How does a protein grip a surface that is partly greasy, partly charged and partly bare backbone? That is the problem posed by our target, a bacterial sensory transduction regulator from Phascolarctobacterium. At this site, helices mix acidic and hydrophobic side chains, while neighbouring strands offer hydrogen bonds that demand precise geometry.

Here is the target: MMNKKAEVYQKFLEENKINWSDVFEVPKADEVPEESFMHPVVFRSAIGIQGQNLPTMLVIDDSIYVMLQVRVGAGLVKEANKAAVLEHLNALNENYKVFKYYADEAGNIIIESCIPSTDDQFVPQMIHAVIDVIVDHLNSEYPKLMKAVWAE

And here is our starting nanobody: QVQLQESGGGLVQAGGSLTLSCAVSGLTFSRSSMGWFRQAPGKEREFVAAISYGSAFTYYTDSVKGRFTISRDNAKNTVFLQMNSLKPEDTAVYYCAATEKKTSLGLHKEEVYDYWGQGTQVTVSS

The predicted pose of the binder on its target:
């Protein structure tokens, strides 16, 4: 059974005719007790920027954390560009309110946003407000970030 | 001056396919959301499909889901509607629409769209 917030979100999507590319419930692992299982539902799509498709994922579960992630680029951070790229990401984090950038261990550049939502205070429109901000941000800042990535 | 020009309409047998195109000029296409609407004789214009700014989301009315696919080519400033498994009920004038509003919500509603094409006729015979 889908968690309560995901059920509300699915109805919202139907009412607004919105389609994610893929939606699935994550099954409980055998070692996880039933009372500890959070019933996560994953929604996946991609944001199209400058001919690139940036994988985008939303996770809604029983916790208060609605998690949105965009992989801006895979394996882009290398020893040669790391200082310049991390400085650029830090500057972006200083100037934008609703998400954070980070580079992971594999050198991927990630945008992440957490939208705190209890079941009774869940506002599906807020998810789309955040996504709209991220899309607008990427249309403005993705080219500049890529220049920092490819700078010598 | 914003212009939207539909093409690709015509007469097709039931079960057939058509691709509609809409060429857009006079706005920043890559930052625009695009929609398709249709109007059958004697009926109000209805939503068919949309694709959001940034292409993160597609939108379909229930009767075309699984048969129609909306897509866009930003290099050509063109939005497409691939129509498969056509039925006589799909007979209508098809209109392309555009908005520069930076929203993924409400794209199934006419009032969100600021610019409209002239329409192209699609006729599906039995």
């Amino acid at each position: 059974m889908m968690n309560k917030k995901a059920e509300v979100y699915q109805k919202f999507l139907e009412e607004n005719k919105i389609n994610w590319s893929d939606v699935f419930e994550v099954p409980k692992a055998d070692e996880v007790p039933e009372e500890s299982f959070m019933h996560p539902v994953v929604f996946r799509s991609a944001i199209g920027i400058q001919g690139q498709n940036l994988p985008t994922m939303l996770v809604i579960d029983d916790s208060i954390y609605v998690m949105l992630q965009v992989r801006v680029g895979a394996g882009l951070v290398k020893e040669a560009n790391k200082a310049a790229v991390l400085e650029h990401l830090n500057a972006l984090n200083e100037n934008y309110k609703v998400f954070k950038y980070y580079a992971d261990e594999a050198g991927n550049i990630i945008i992440e946003s957490c939208i705190p939502s209890t079941d009774d205070q869940f506002v599906p429109q807020m998810i789309h407000a955040v996504i709209d901000v991220i899309v607008d941000h990427l249309n403005s800042e993705y080219p500049k970030l890529m220049k920092a990535v490819w700078a010598e | 001056q914003v212009q939207l020009q539909e093409s690709g309409g015509g007469l097709v047998q039931a079960g057939g396919s058509l691709t509609l195109s809409c060429a857009v000029s006079g706005l920043t296409f890559s930052r625009s959301s695009m929609g398709w609407f249709r109007q059958a004789p004697g009926k109000e214009r209805e939503f068919v499909a949309a694709i959001s700014y940034g292409s993160a989301f597609t939108y379909y009315t229930d009767s075309v889901k699984g048969r129609f696919t909306i897509s866009r080519d930003n290099a050509k400033n063109t939005v497409f509607l691939q129509m498969n498994s056509l039925k006589p009920e799909d007979t209508a004038v098809y209109y392309c629409a555009a908005t520069e509003k930076k929203t993924s919500l409400g794209l199934h509603k006419e009032e969100v769209y600021d610019y409209w094409g002239q329409g192209t006729q699609v006729t599906v015979s039995s």

We number each chain sequentially, without an antibody scheme. Every structure here is predicted, and every outcome is computed from those models rather than measured.

The nanobody begins with CDR2 against the target's strands and helices, and CDR3 against the helices. Each mutant is made from the best design so far, which we call the working design.

## Mutant 1

G54F, F57R, Y59L and T103G on the target: probable impairment, and a large one. In the working design, binder Gly54 pairs backbones with target Gly48, and binder Phe57 rests on target Ile18, Trp20, His128 and Ile131. Arginine could bring an unwelcome charge to that largely nonpolar patch, but the mutant cannot be placed reliably, so we can't assign blame.

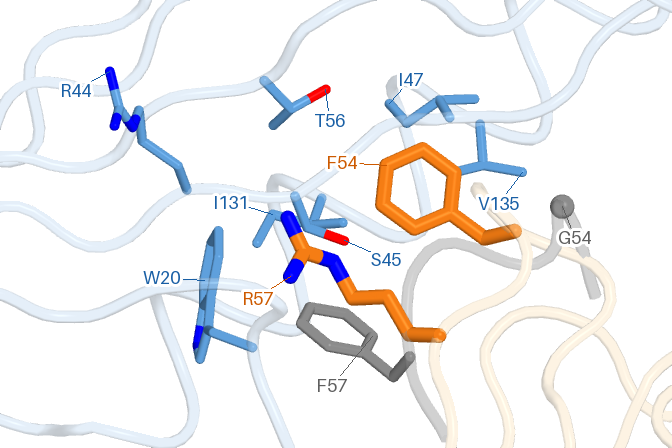
F57R and G54F are laid onto the earlier pose near target Trp20, Ile47 and Ile131, with old side chains gray, new ones orange and target residues blue. Here and below, any dashes link polar atoms that lie close in one sampled model; only those that persist from model to model count as bonds in the text.

## Mutant 2

R31K, Y53L, S55K and L105F seem to diminish predicted affinity sharply. No trustworthy complex emerges. Leucine cannot make the side-chain hydrogen bonds available to binder Tyr53 beside target Asp136 and Asn139, and phenylalanine may crowd the spot that binder Leu105 fills against target Phe12 and His128.

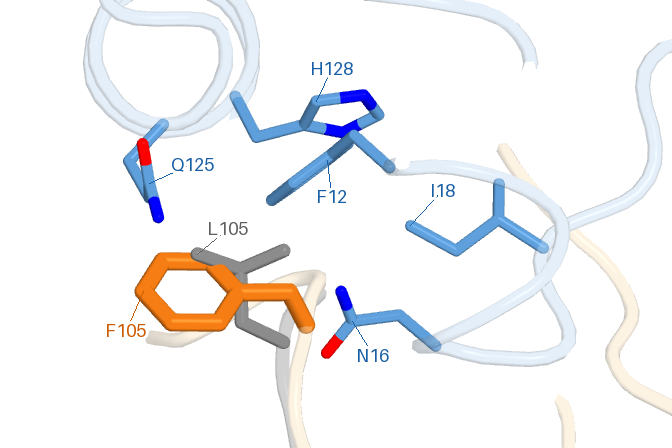
L105F is shown beside target Phe12, Gln125 and His128.

## Mutant 3

As far as predicted binding goes, Y53L, G54S, S55R and S104P are highly detrimental. Binder Ser104 normally hydrogen-bonds to target His128 and Asp132, using both side chain and backbone. Proline has neither a hydroxyl nor a backbone NH, which makes it a suspect, though the model is too uncertain to confirm that.

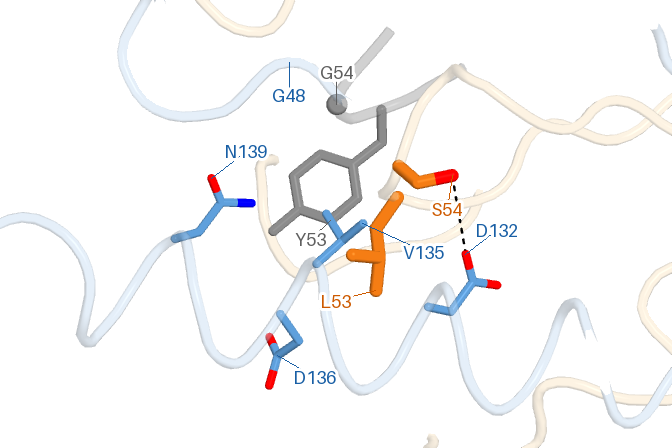
Y53L and G54S are shown with target Gly48, Val135 and Asn139.

## Mutant 4

Relative to the working design, Y53N, G54K, A56F and T103A make the modelled interaction far weaker. Binder positions 54 and 56 hold their backbones close to target Gly48 and Ser45. Two much larger side chains might disturb that approach, but we have no dependable structure to inspect.

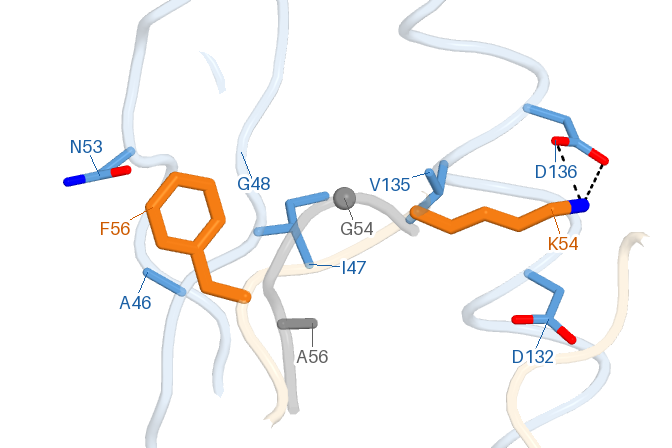
A56F and G54K appear near target Ala46, Ile47 and Gly48.

## Mutant 5

K102N and T103I: a probable wash. In CDR3, Lys102 gives up its salt bridge with target Asp136, and the new asparagine hydrogen-bonds to the backbone of target Asp132, perhaps an even trade. Binder position 103 only grazes that aspartate, before and after. We keep the starting sequence.

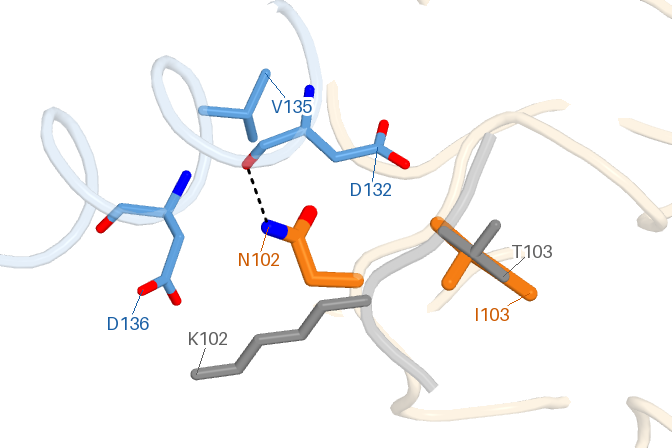
K102N and T103I are drawn with target Asp132, Val135 and Asp136.

## Mutant 6

A56L and K102N seem to enhance predicted affinity. Binder Leu56 keeps alanine's backbone hydrogen bond to target Ser45 and adds packing against target Ser45, Ala46, Ile47 and Thr56. Binder Asn102 repeats the trade we just saw, while binder Leu105 loses touch with target Gln125.

Since K102N also appears in a neutral mutant, the surface buried by leucine is the likelier explanation, although A56L is not tested alone. Both substitutions enter the working design.

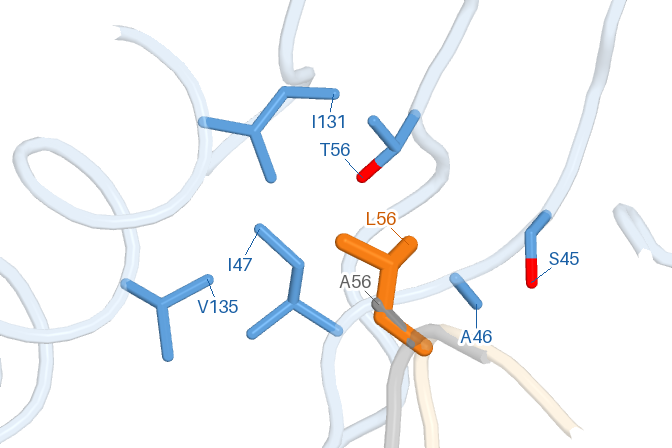
A56L is shown among target Ser45, Ala46, Ile47 and Thr56.

## Mutant 7

For binding the target, G54Y, L56H, T58D and N102G are predicted to be very detrimental. They replace the newly packed leucine with a more polar ring and put a charge at binder position 58, whose backbone pairs with target Asn19. Either might unsettle CDR2, but the mutant's placement is unresolved.

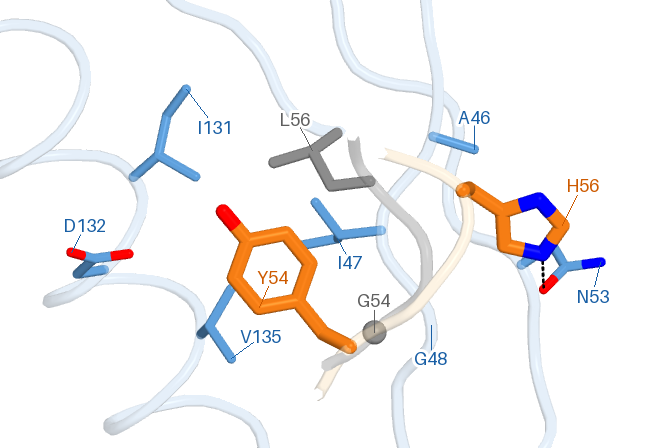
L56H and G54Y appear beside target Ile47, Gly48 and Ile131.

## Mutant 8

Compared with the working design, R31G, L56K, Y59F and S104D make the computed interaction much weaker. Without a credible pose, we can only reason from chemistry. Binder Lys56 would bring charge beside target Ile47, and binder Asp104 would face a like charge on target Asp132.

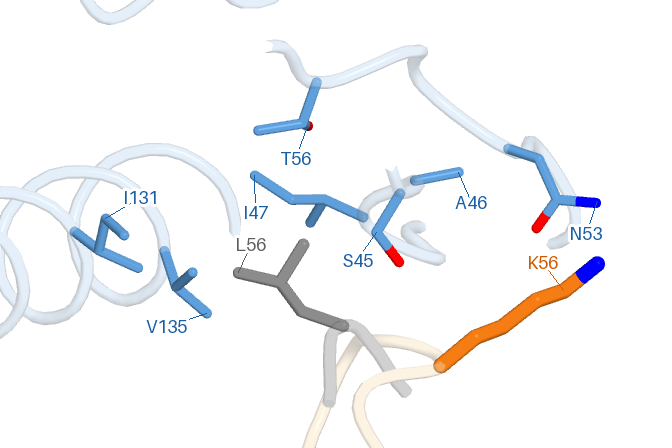
L56K is laid onto the earlier pose near target Ile47, Thr56 and Ile131.

## Mutant 9

Y53Q, F57L, T58I and Y59V on the target: probable impairment. Binder Leu57 still touches target Ile18 and Trp20 but no longer reaches His128 and Ile131, and binder His108 slips off target Lys17. The backbone pairing at binder position 58 survives, and binder Gln53 hydrogen-bonds to target Asn139. Lost packing may outweigh the gains in this combination, but no single substitution stands convicted.

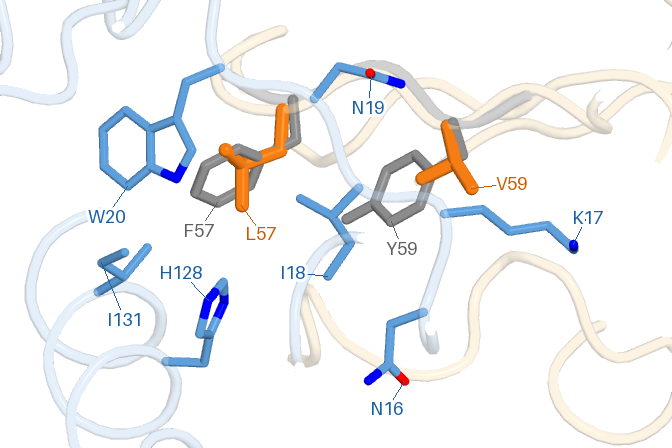
F57L and Y59V are shown with target Lys17, Ile18, Trp20 and His128.

## Mutant 10

R31S and Y59M appear to diminish modelled affinity greatly. In CDR1, Arg31 lies against target Asn139 and hydrogen-bonds to its backbone, whereas serine scarcely reaches it. Binder Met59 retains tyrosine's contacts with target Lys17 and Ile18. That points toward the lost arginine, although methionine may also pack less well than a flat ring.

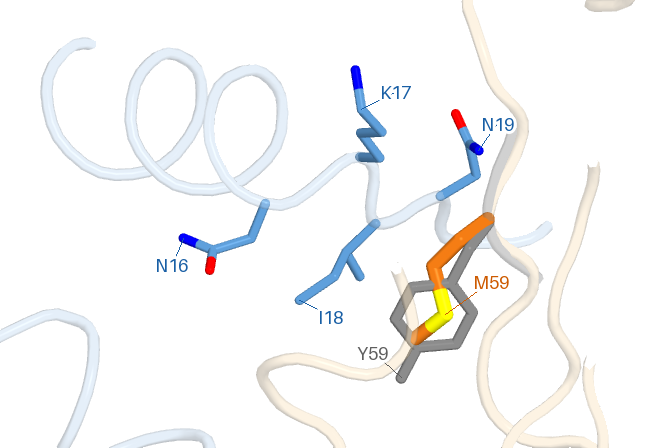
Y59M is drawn beside target Lys17 and Ile18.

## Mutant 11

As far as computed binding goes, S55V, T103K, L105H and H108Q are strongly detrimental. Binder Val55 gains packing on target Ile47 and Ile131, but binder Leu56 loses its packing on target Ser45, Ile47 and Thr56, as though the neighbours compete for one patch. In CDR3, His105 puts a more polar group against target Phe12, and Gln108 lets go of target Lys17. New hydrogen bonds elsewhere apparently don't compensate.

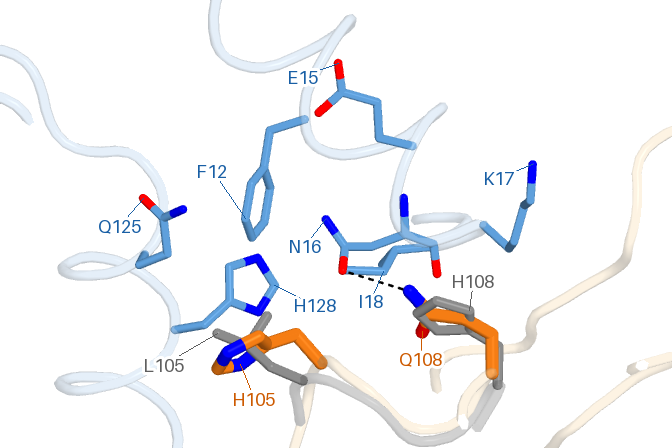
L105H and H108Q appear with target Phe12, Asn16, Lys17 and His128.

## Mutant 12

Relative to the working design, T103Y and S104H make the predicted interaction far weaker. Binder His104 still hydrogen-bonds to target Asp132, but serine's backbone bond to that residue and its bond to target His128 are gone. Binder Tyr103 finds no lasting partner. Plausibly, a small residue at 104 lets CDR3 sit close to the helix.

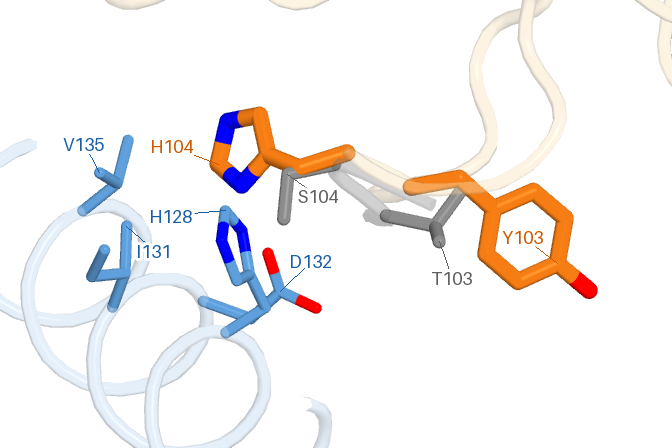
S104H and T103Y are shown near target His128 and Asp132.

## Mutant 13

S55Y, L56A, T103L and L105P: probable severe impairment. The binder loses two leucines, one against target Ile47 and the other against target Phe12, and proline may also distort CDR3. This remains inference, because the prediction settles on no convincing arrangement.

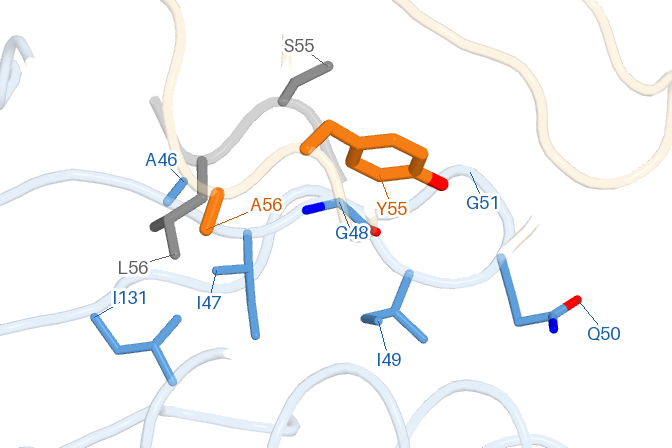
L56A and S55Y are drawn near target Ala46, Ile47 and Gly48.

## Mutant 14

G54S, S55G, F57L and T103I seem to enhance computed affinity. Binder Ser54 preserves the backbone pairing with target Gly48 and now nestles against target Ile47 and Val135. Binder Leu57 again has a shorter reach than phenylalanine, but this time binder Leu56 picks up target Ile131. Binder Tyr60 also gains a backbone pairing with target Lys17, and binder Tyr53 a hydrogen bond to target Asn139.

We have seen both G54S and F57L in losing mutants, so their company evidently matters. Perhaps Gly55 helps CDR2 settle. All four substitutions carry forward.

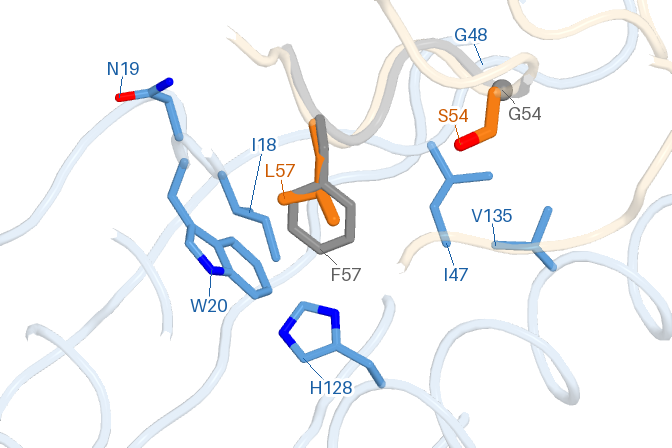
F57L and G54S appear with target Ile18, Trp20, Ile47 and Val135.

## Mutant 15

For binding the target, L57I and T58R are expected to be highly detrimental. Binder Leu57 sits on target Ile18 and Trp20, next to the backbone pairing with target Asn19. Isoleucine's earlier branching or arginine's bulk and charge might disrupt this stretch, but there is no reliable pose to tell us which.

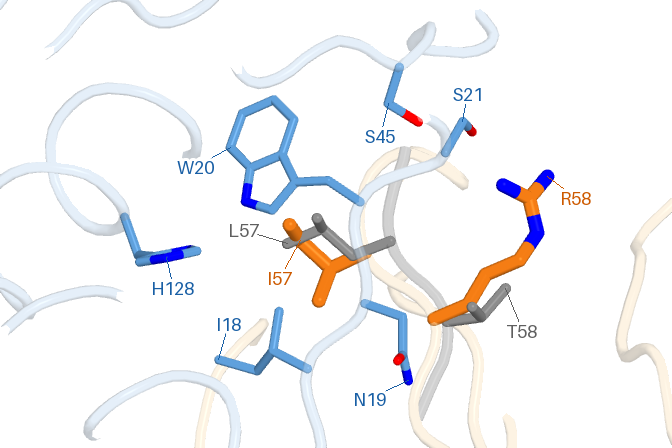
L57I and T58R are shown beside target Ile18, Asn19 and Trp20.

## Mutant 16

Relative to the working design, Y53S, N102V, H108N and V112A make the modelled interaction stronger. Binder Val102 exchanges a hydrogen bond for packing along target Asp132, Val135 and Asp136, while binder Ser53 largely withdraws from that helix. Shrinking one side chain may make room for the other. Binder Arg31 regains packing on target Asn139, binder Asn108 keeps target Lys17 but releases Asn16, and binder position 112 has no steady contact either way. We keep all four, without knowing each one's share.

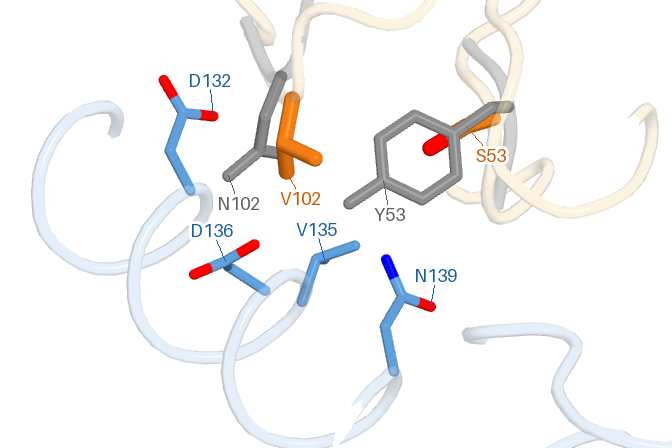
N102V and Y53S are drawn with target Asp132, Val135, Asp136 and Asn139.

## What the target asks of a binder

That mutant is our best overall, with a confidently modelled interface and predicted binding far better than at the start.

Here is its sequence: QVQLQESGGGLVQAGGSLTLSCAVSGLTFSRSSMGWFRQAPGKEREFVAAISSSGLLTYYTDSVKGRFTISRDNAKNTVFLQMNSLKPEDTAVYYCAATEKVISLGLNKEEAYDYWGQGTQVTVSS

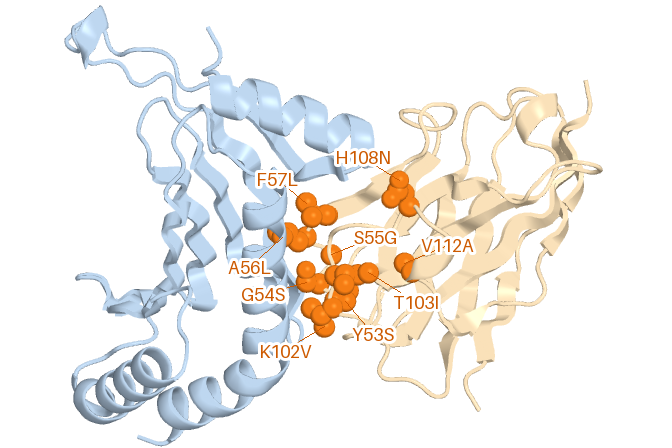
The final complex shows the target in pale blue and the binder in pale orange, with side chains that differ from the start as orange spheres.

So what do the predictions favor? First, they favor close backbone contact, with binder positions 54, 56, 58 and 60 hydrogen-bonded to target Gly48, Ser45, Asn19 and Lys17. Around those bonds, they favor small residues at binder 54 and 55, leucine at 56 against target Ile47 and Ile131, and leucine or phenylalanine at binder 57 over target Ile18 and Trp20. Binder Thr58 and Tyr59 stay in every improved design.

Along the helices, the favored binder keeps Arg31 for target Asn139, Ser104 for target His128 and Asp132, and Leu105 for target Phe12. The salt bridge at binder 102 appears dispensable: valine serves there, at least alongside serine at 53.

The predictions disfavor combinations that put bulk at binder 54 or 55, charge at 56 through 58, or replacements at 31, 104 or 105. Because those substitutions always come in groups, each warning is an inference. The broad preference is for compact nonpolar packing added around an intact set of backbone hydrogen bonds.